# Side-chain substitutions in a minibinder against 6-carboxy-5,6,7,8-tetrahydropterin synthase

A surface rich in histidines, charged side chains and loops poses an awkward chemical problem, because a binder must make up for the water it strips from every polar group it covers. The site considered here, on bacterial 6-carboxy-5,6,7,8-tetrahydropterin synthase, was such a surface, and a 71-residue minibinder faced it with its second and third helices. All structures and binding effects described below were computed, and none was measured.

Target sequence: MFRITKEFHFSASHRLTTLPADHQCGRLHGHNYVVEVELSAATLNSHGFVRDYHELAPLKSYIDESFDHRHLNEVLGHDQVTAECLAKHFYDWCKDRLPETSAVRVSETPKTWAEYRP

Starting binder sequence: GVREFLRQLIALIERGASDAELEALYRRYKSGLNPRDKRHARKAFVNVAFARQDGESNAETAEVARRFLNQ

Computed backbone of the complex, before any changes:
């Protein structure tokens, strides 16, 4: 099984409305997010790739246009805006366009990651 | 427009308004703005959120928003 990954970055705000108002994560605040997409394949294409990294450009455009410097509760239209929820959101978006998509990971801080892998 | 949004945002921050009040103001004004003004309002709002995370005072956070008003 061959695997490739690519990272994407954006800055955004969110508010986790189900948490108490005095909880730090329940306050309006911002993160510098990293999104890592993993693609996997048992065989390579005619150029020796799982998929050409260039073909991930639509995801970069999606992130830059819809997520970067945005308020996530508004972007997604609901309050399920944890790193875990974002990982699944980007997984679903990628899987519809890139069949080799095997996982997405989202980081809110350099030390913490949430992964969605079906 | 966007200048009115920014003036109201600054006033709410200086009064110590809740996160829900800031969010409600933002949602109310975004739909009435052209694309450039929407981008400006969005950037101001996100920068305010980062300032609050960094523990800046209400006065310092309001100054972050005020820089966008002066652009």
């Amino acid at each position: 099984m061959f695997r490739i990954t690519k990272e994407f970055h954006f800055s955004a705000s969110h508010r986790l409305t189900t948490l108490p108002a005095d909880h730090q994560c329940g306050r309006l605040h911002g993160h510098n997010y990293v999104v890592e997409v993993e693609l996997s394949a048992a065989t390579l294409n005619s150029h020796g790739f799982v998929r050409d990294y260039h073909e991930l450009a639509p995801l970069k455009s999606y992130i830059d246009e819809s997520f970067d410097h945005r308020h996530l509760n508004e972007v997604l239209g609901h309050d399920q805006v944890t790193a875990e929820c974002l990982a699944k959101h980007f997984y679903d978006w990628c899987k519809d366009r890139l069949p080799e998509t095997s996982a997405v990971r989202v980081s809110e801080t350099p030390k913490t990651w949430a992964e969605y892998r079906p | 427009g966007v200048r009115e949004f920014l003036r109201q945002l600054i006033a709410l921050i200086e009064r110590g308004a809740s996160d829900a009040e800031l969010e409600a103001l933002y949602r109310r004004y975004k739909s009435g703005l052209n694309p450039r003004d929407k981008r400006h309002a969005r950037k101001a709002f996100v920068n305010v959120a980062f300032a609050r995370q960094d523990g800046e005072s209400n006065a310092e956070t309001a100054e972050v928003a005020r820089r966008f008003l002066n652009q």

Each mutant was built on and compared with the template, meaning the best design up to that point, initially the starting binder.

## F50->S

Binder F50, on helix 3, rested against the target's strand residues S11, G30, H31 and N32. With F50->S, predicted affinity was far lower than the template's. The mutant could not be placed reliably on the target, probably because serine was too small and polar to replace the ring.

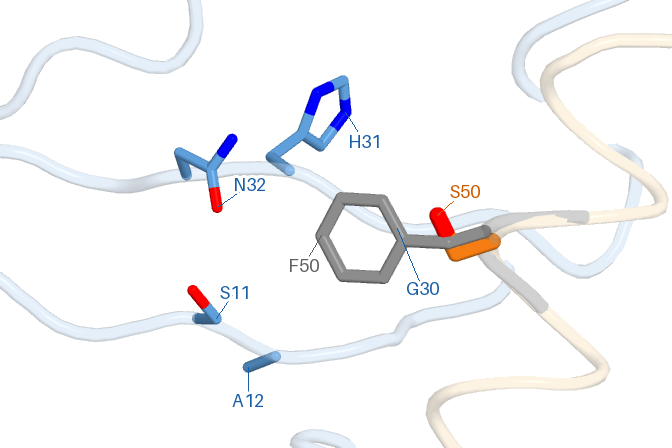
F50->S laid onto the template's pose, with the old side chain gray, the new one orange and target S11, A12, G30, H31 and N32 blue. These views use one predicted model apiece and draw its polar contacts as dashes; the text counts only contacts that most of the models share.

## E23->M/F50->A

On helix 2, binder E23 formed a salt bridge with target R15 and a hydrogen bond with target H71, while binder F50 covered the strand patch. Carrying E23->M/F50->A, the design was predicted to be a far weaker binder than the template. No dependable bound arrangement emerged. Losing either the carboxylate or the ring could have been responsible.

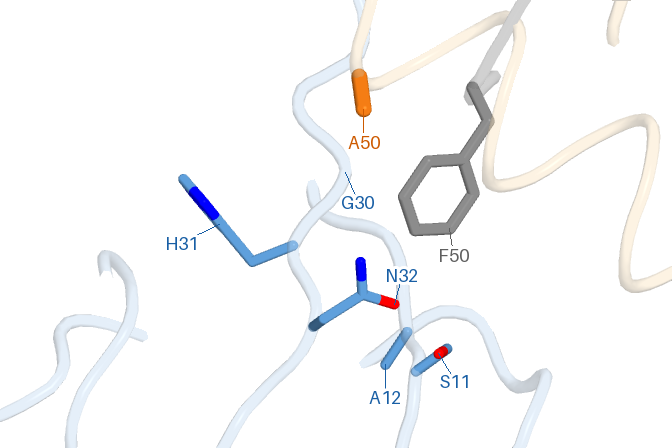
F50->A beside target S11, A12, G30, H31 and N32.

## F45->Y/N47->D

On helix 3, binder F45 lay against target L28 and H71, whereas binder N47 only grazed target H69. In short, F45->Y/N47->D pushed predicted binding downward. The complex was too uncertain to interpret. Burying a new hydroxyl or adding a charge might have been costly, but the two effects could not be separated.

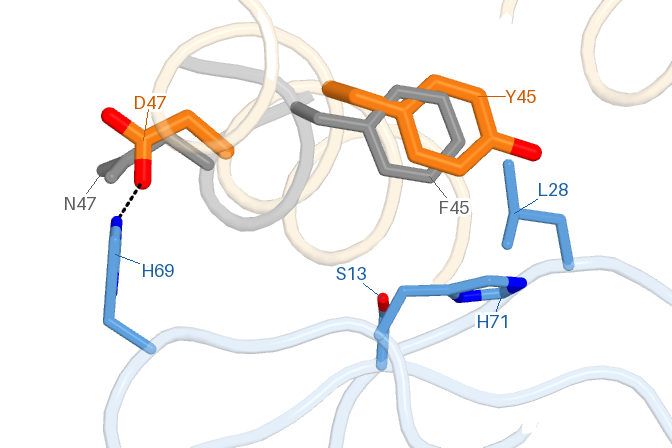
F45->Y/N47->D with target S13, L28, H69 and H71.

## R27->M/Q53->T

Binder R27, on helix 2, brushed target N73 and E74. Binder Q53, on helix 3, touched target H29 and hydrogen-bonded to the backbone of target G30. The main point about R27->M/Q53->T was that it strengthened the modelled interaction, and this mutant became the template.

M27 settled against target E74, and T53 kept both of the glutamine's contacts. Binder R42 gained packing and a backbone hydrogen bond with target H69, while binder L22 and A49 lost contact with target L28 and H29, respectively. Better packing by methionine or the lower flexibility of threonine may have helped, though this pair alone could not show which.

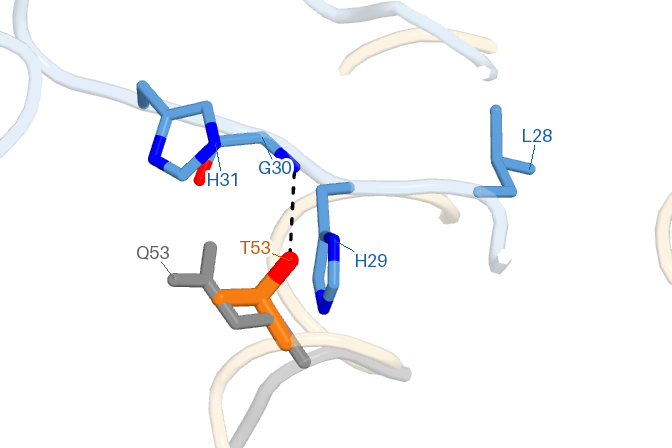
Q53->T near target L28, H29, G30 and H31.

## F50->W

In the new template, binder F50 still covered target S11, G30, H31 and N32. Carrying F50->W, the binder was expected to attach about as firmly as before, and the substitution was not kept. Tryptophan retained all those partners except S11, while binder R42 and T53 lost some packing. The patch seemed to accept either flat aromatic face without rewarding extra size.

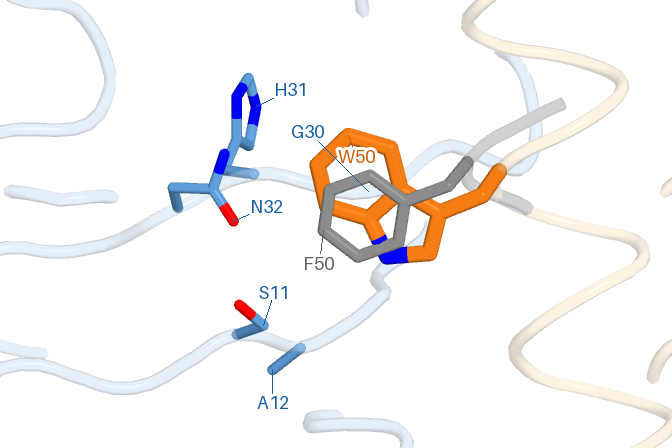
F50->W with target S11, A12, G30, H31 and N32.

## V46->N

Binder V46, on helix 3, sat among target A12, H69 and R70. The V46->N mutant had lower computed affinity than the template. Asparagine kept only H69, and binder R42 lost its hold on that same histidine. New contacts from binder Y26 to target H71 and between the backbones of binder A49 and target G30 apparently did not compensate. A compact nonpolar side chain probably suited this spot better than an amide needing hydrogen-bond partners.

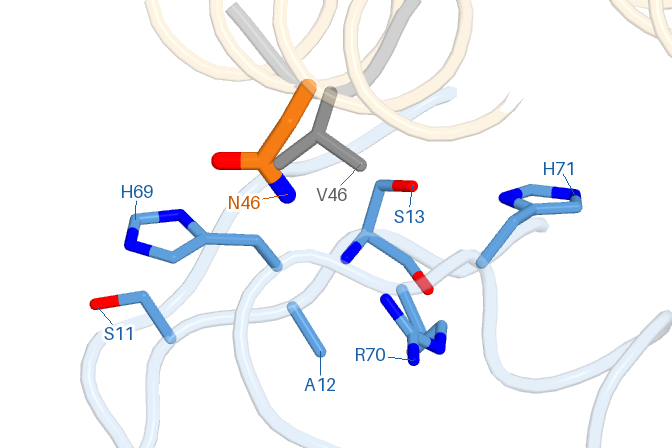
V46->N among target S11, A12, S13, H69, R70 and H71.

## E23->L

Binder E23 lay against target R15 and H71, forming a salt bridge with the first and a hydrogen bond with the second. With E23->L, the design was predicted to bind far more weakly than the template. Its position on the target was unresolved. Leucine could supply neither polar interaction, which likely explained the loss.

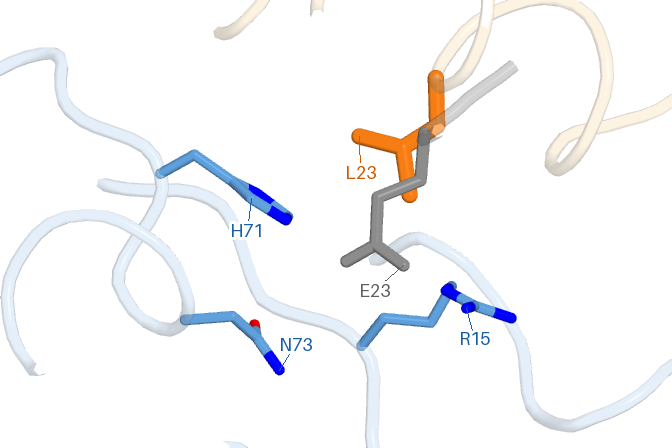
E23->L near target R15, H71 and N73.

## E23->R

This substitution reversed the charge of the same binder glutamate, the partner of target R15 and H71. Put simply, E23->R drove predicted binding sharply downward, and no trustworthy complex was obtained. Arginine would presumably repel target R15, but since neutral leucine also fared badly, the missing carboxylate was the simpler explanation.

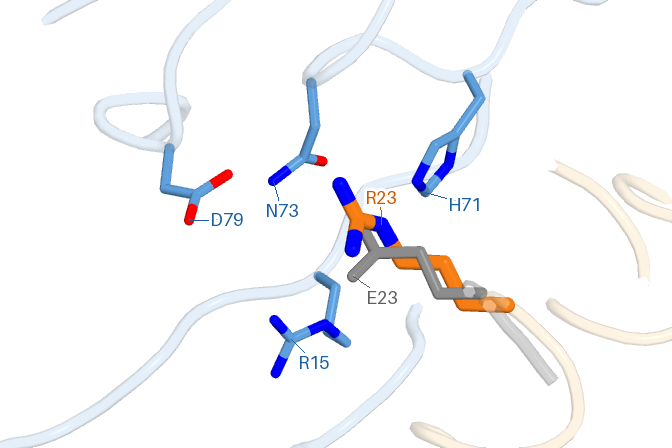
E23->R near target R15, H71, N73 and D79.

## Y26->R

Binder Y26, on helix 2, leaned on target E74 and hydrogen-bonded to it. The predicted effect of Y26->R was to weaken the interaction. Arginine did form a salt bridge with E74, and binder K43 gained contact with target H69. However, binder K30 lost its own bridge to E74, and binder R42 let go of H69. The new ion pair may merely have displaced another while sacrificing the ring's packing.

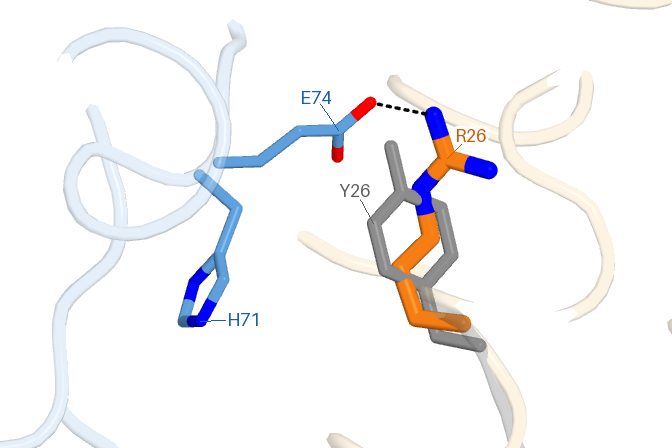
Y26->R beside target H71 and E74.

## K30->I

Binder K30, a turn farther along helix 2, made both a packing contact and a salt bridge with target E74. Carrying K30->I, the binder was expected to attach far more firmly, and this mutant became the template.

Isoleucine kept the contact with E74, whose salt bridge passed to binder R42. Binder Y26 gained packing against target H71, although binder R42 and T53 lost contact with target H69 and H29, respectively. Exposed salt bridges often contribute little, since both charges are already well solvated. A stiffer, nonpolar side chain may have seated helix 2 better at less cost.

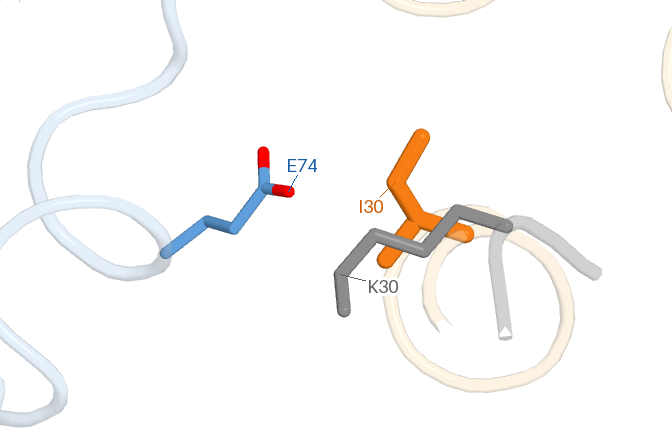
K30->I beside target E74.

## F50->N

Binder F50 continued to span target S11, G30, H31 and N32. For F50->N, computed affinity fell far below the template's. Asparagine only skimmed the first three of those residues. Taken with the serine and tryptophan mutants, this suggested that the patch needed broad aromatic coverage despite its polar side chains.

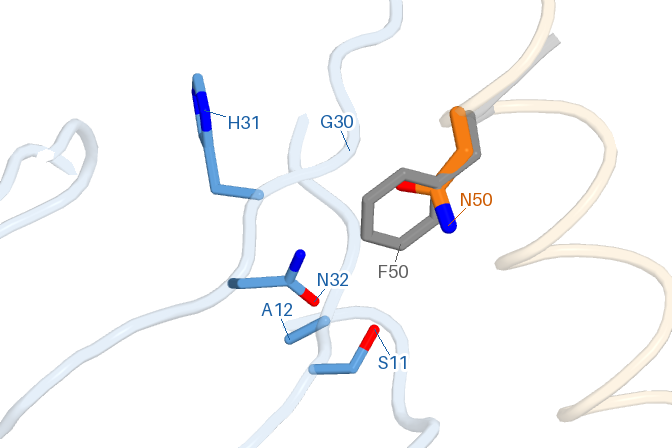
F50->N with target S11, A12, G30, H31 and N32.

## F45->T

The ring of binder F45 contacted target L28 and H71, which belonged to separate loops. Carrying F45->T, the design was predicted to be a much weaker binder than the template. Threonine made no lasting contact with the target, probably because it was too short to reach either loop.

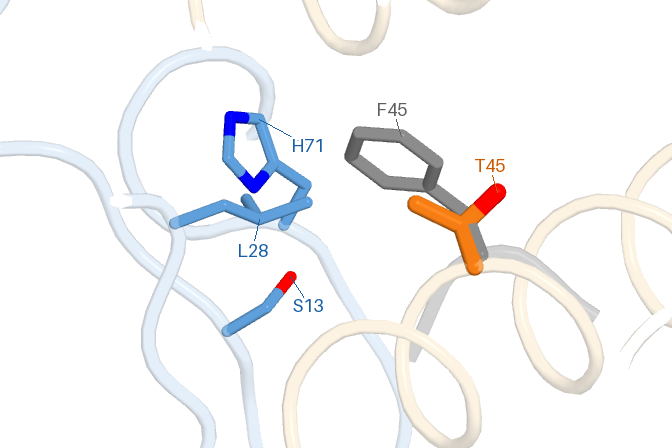
F45->T with target S13, L28 and H71.

## F45->E

Here glutamate replaced the same binder ring beside target L28 and H71. In essence, F45->E sent modelled binding steeply downward. No reliable binding geometry was found. Burying a charge against leucine would probably be expensive, and the mutants at this position were all consistent with a preference for a large, nonpolar side chain.

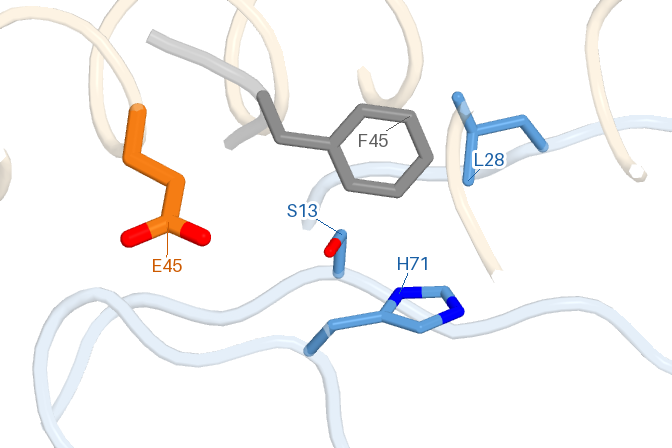
F45->E laid onto the template's pose, with target S13, L28 and H71.

## R42->S

Binder R42, on helix 3, formed a salt bridge with target E74 and lay against target R70, bringing two positive charges close. The upshot of R42->S was a stronger predicted interaction, and the mutant became the template. Serine still touched R70 and hydrogen-bonded to the backbone of target H69. That bond, together with relief from repulsion, plausibly outweighed the lost salt bridge.

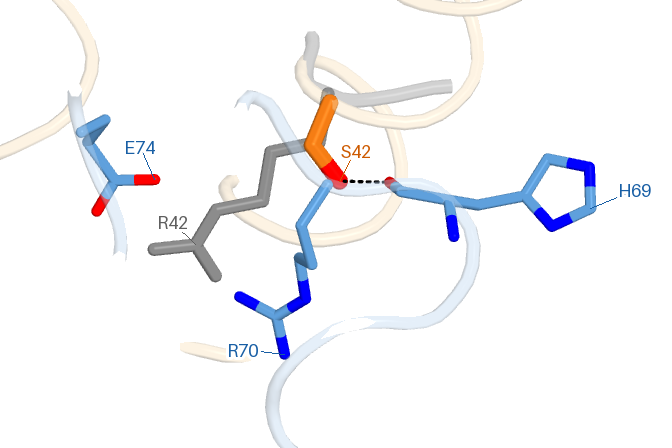
R42->S among target H69, R70 and E74.

## T53->Q

Binder T53 hydrogen-bonded to the backbone of target G30, and this substitution restored the starting residue. With T53->Q, the binder was expected to attach less firmly, so threonine stayed. Glutamine kept the bond and even added packing against G30, so the contacts did not explain the result. Ordering a longer side chain may have cost more entropy. The comparison supported threonine in this template but left the contribution of binder M27 unknown.

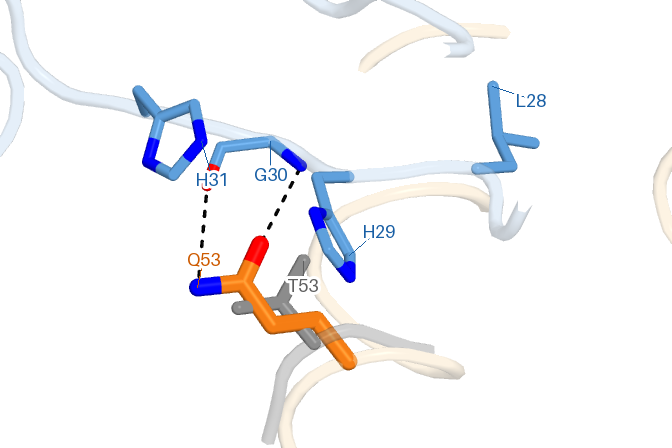
T53->Q near target L28, H29, G30 and H31.

## R39->A

Binder R39, on helix 3, held its positive charge near target R70. The R39->A mutant had a predicted affinity similar to the template's and was not carried forward. Alanine scarcely reached R70, while binder S42 gained a hydrogen bond to it. Water may already have screened the repulsion, leaving little to relieve.

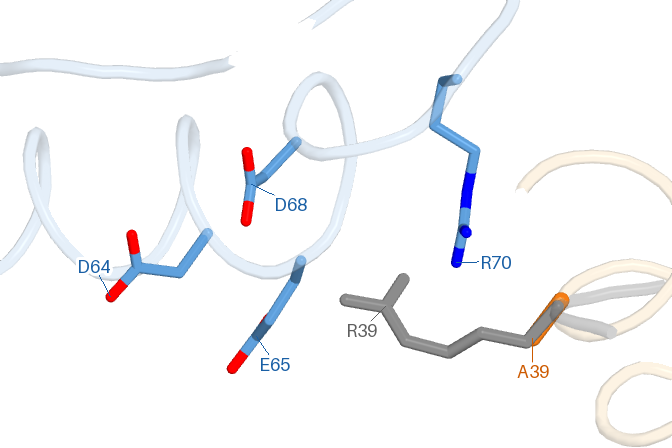
R39->A with target D64, E65, D68 and R70.

## R27->M/K30->I/R42->S/Q53->T

The best design overall carried these four substitutions. It was predicted to bind far better than the starting binder, and its interface was modelled with confidence.

Final binder sequence: GVREFLRQLIALIERGASDAELEALYMRYISGLNPRDKRHASKAFVNVAFARTDGESNAETAEVARRFLNQ

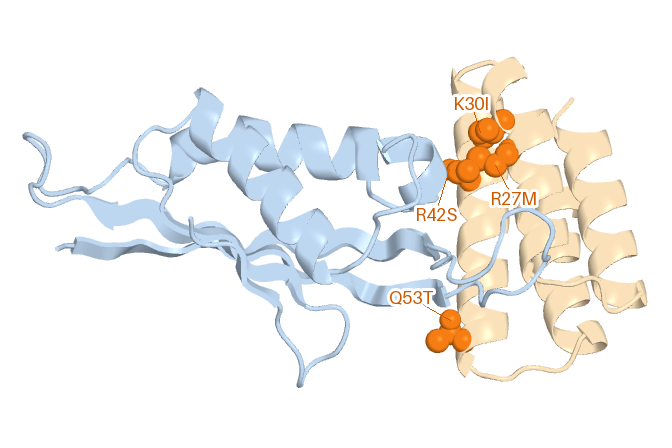
The whole final complex, with the target pale blue, the binder pale orange and side chains that differ from the start shown as orange spheres.

## What the predictions favored

On binder helix 3, the predictions favored a nonpolar core: phenylalanine at 45 against target L28 and H71, valine at 46 among target A12, H69 and R70, and phenylalanine or tryptophan at 50 over the target's strands. Flanking that core, they preferred serine at 42 and threonine at 53, both short side chains that hydrogen-bonded to the target's backbone.

On binder helix 2, they favored glutamate at 23 to engage target R15 and H71, with tyrosine at 26 and isoleucine at 30 against target E74. Binder M27 also lay there but was never tested alone.

The changes to avoid, according to the predictions, were removing the carboxylate at binder position 23, putting small polar or charged residues into the core, and pressing an arginine against target R70 from position 42, although one at 39 was tolerated. Around target E74, they consistently preferred uncharged side chains to those that offered a salt bridge.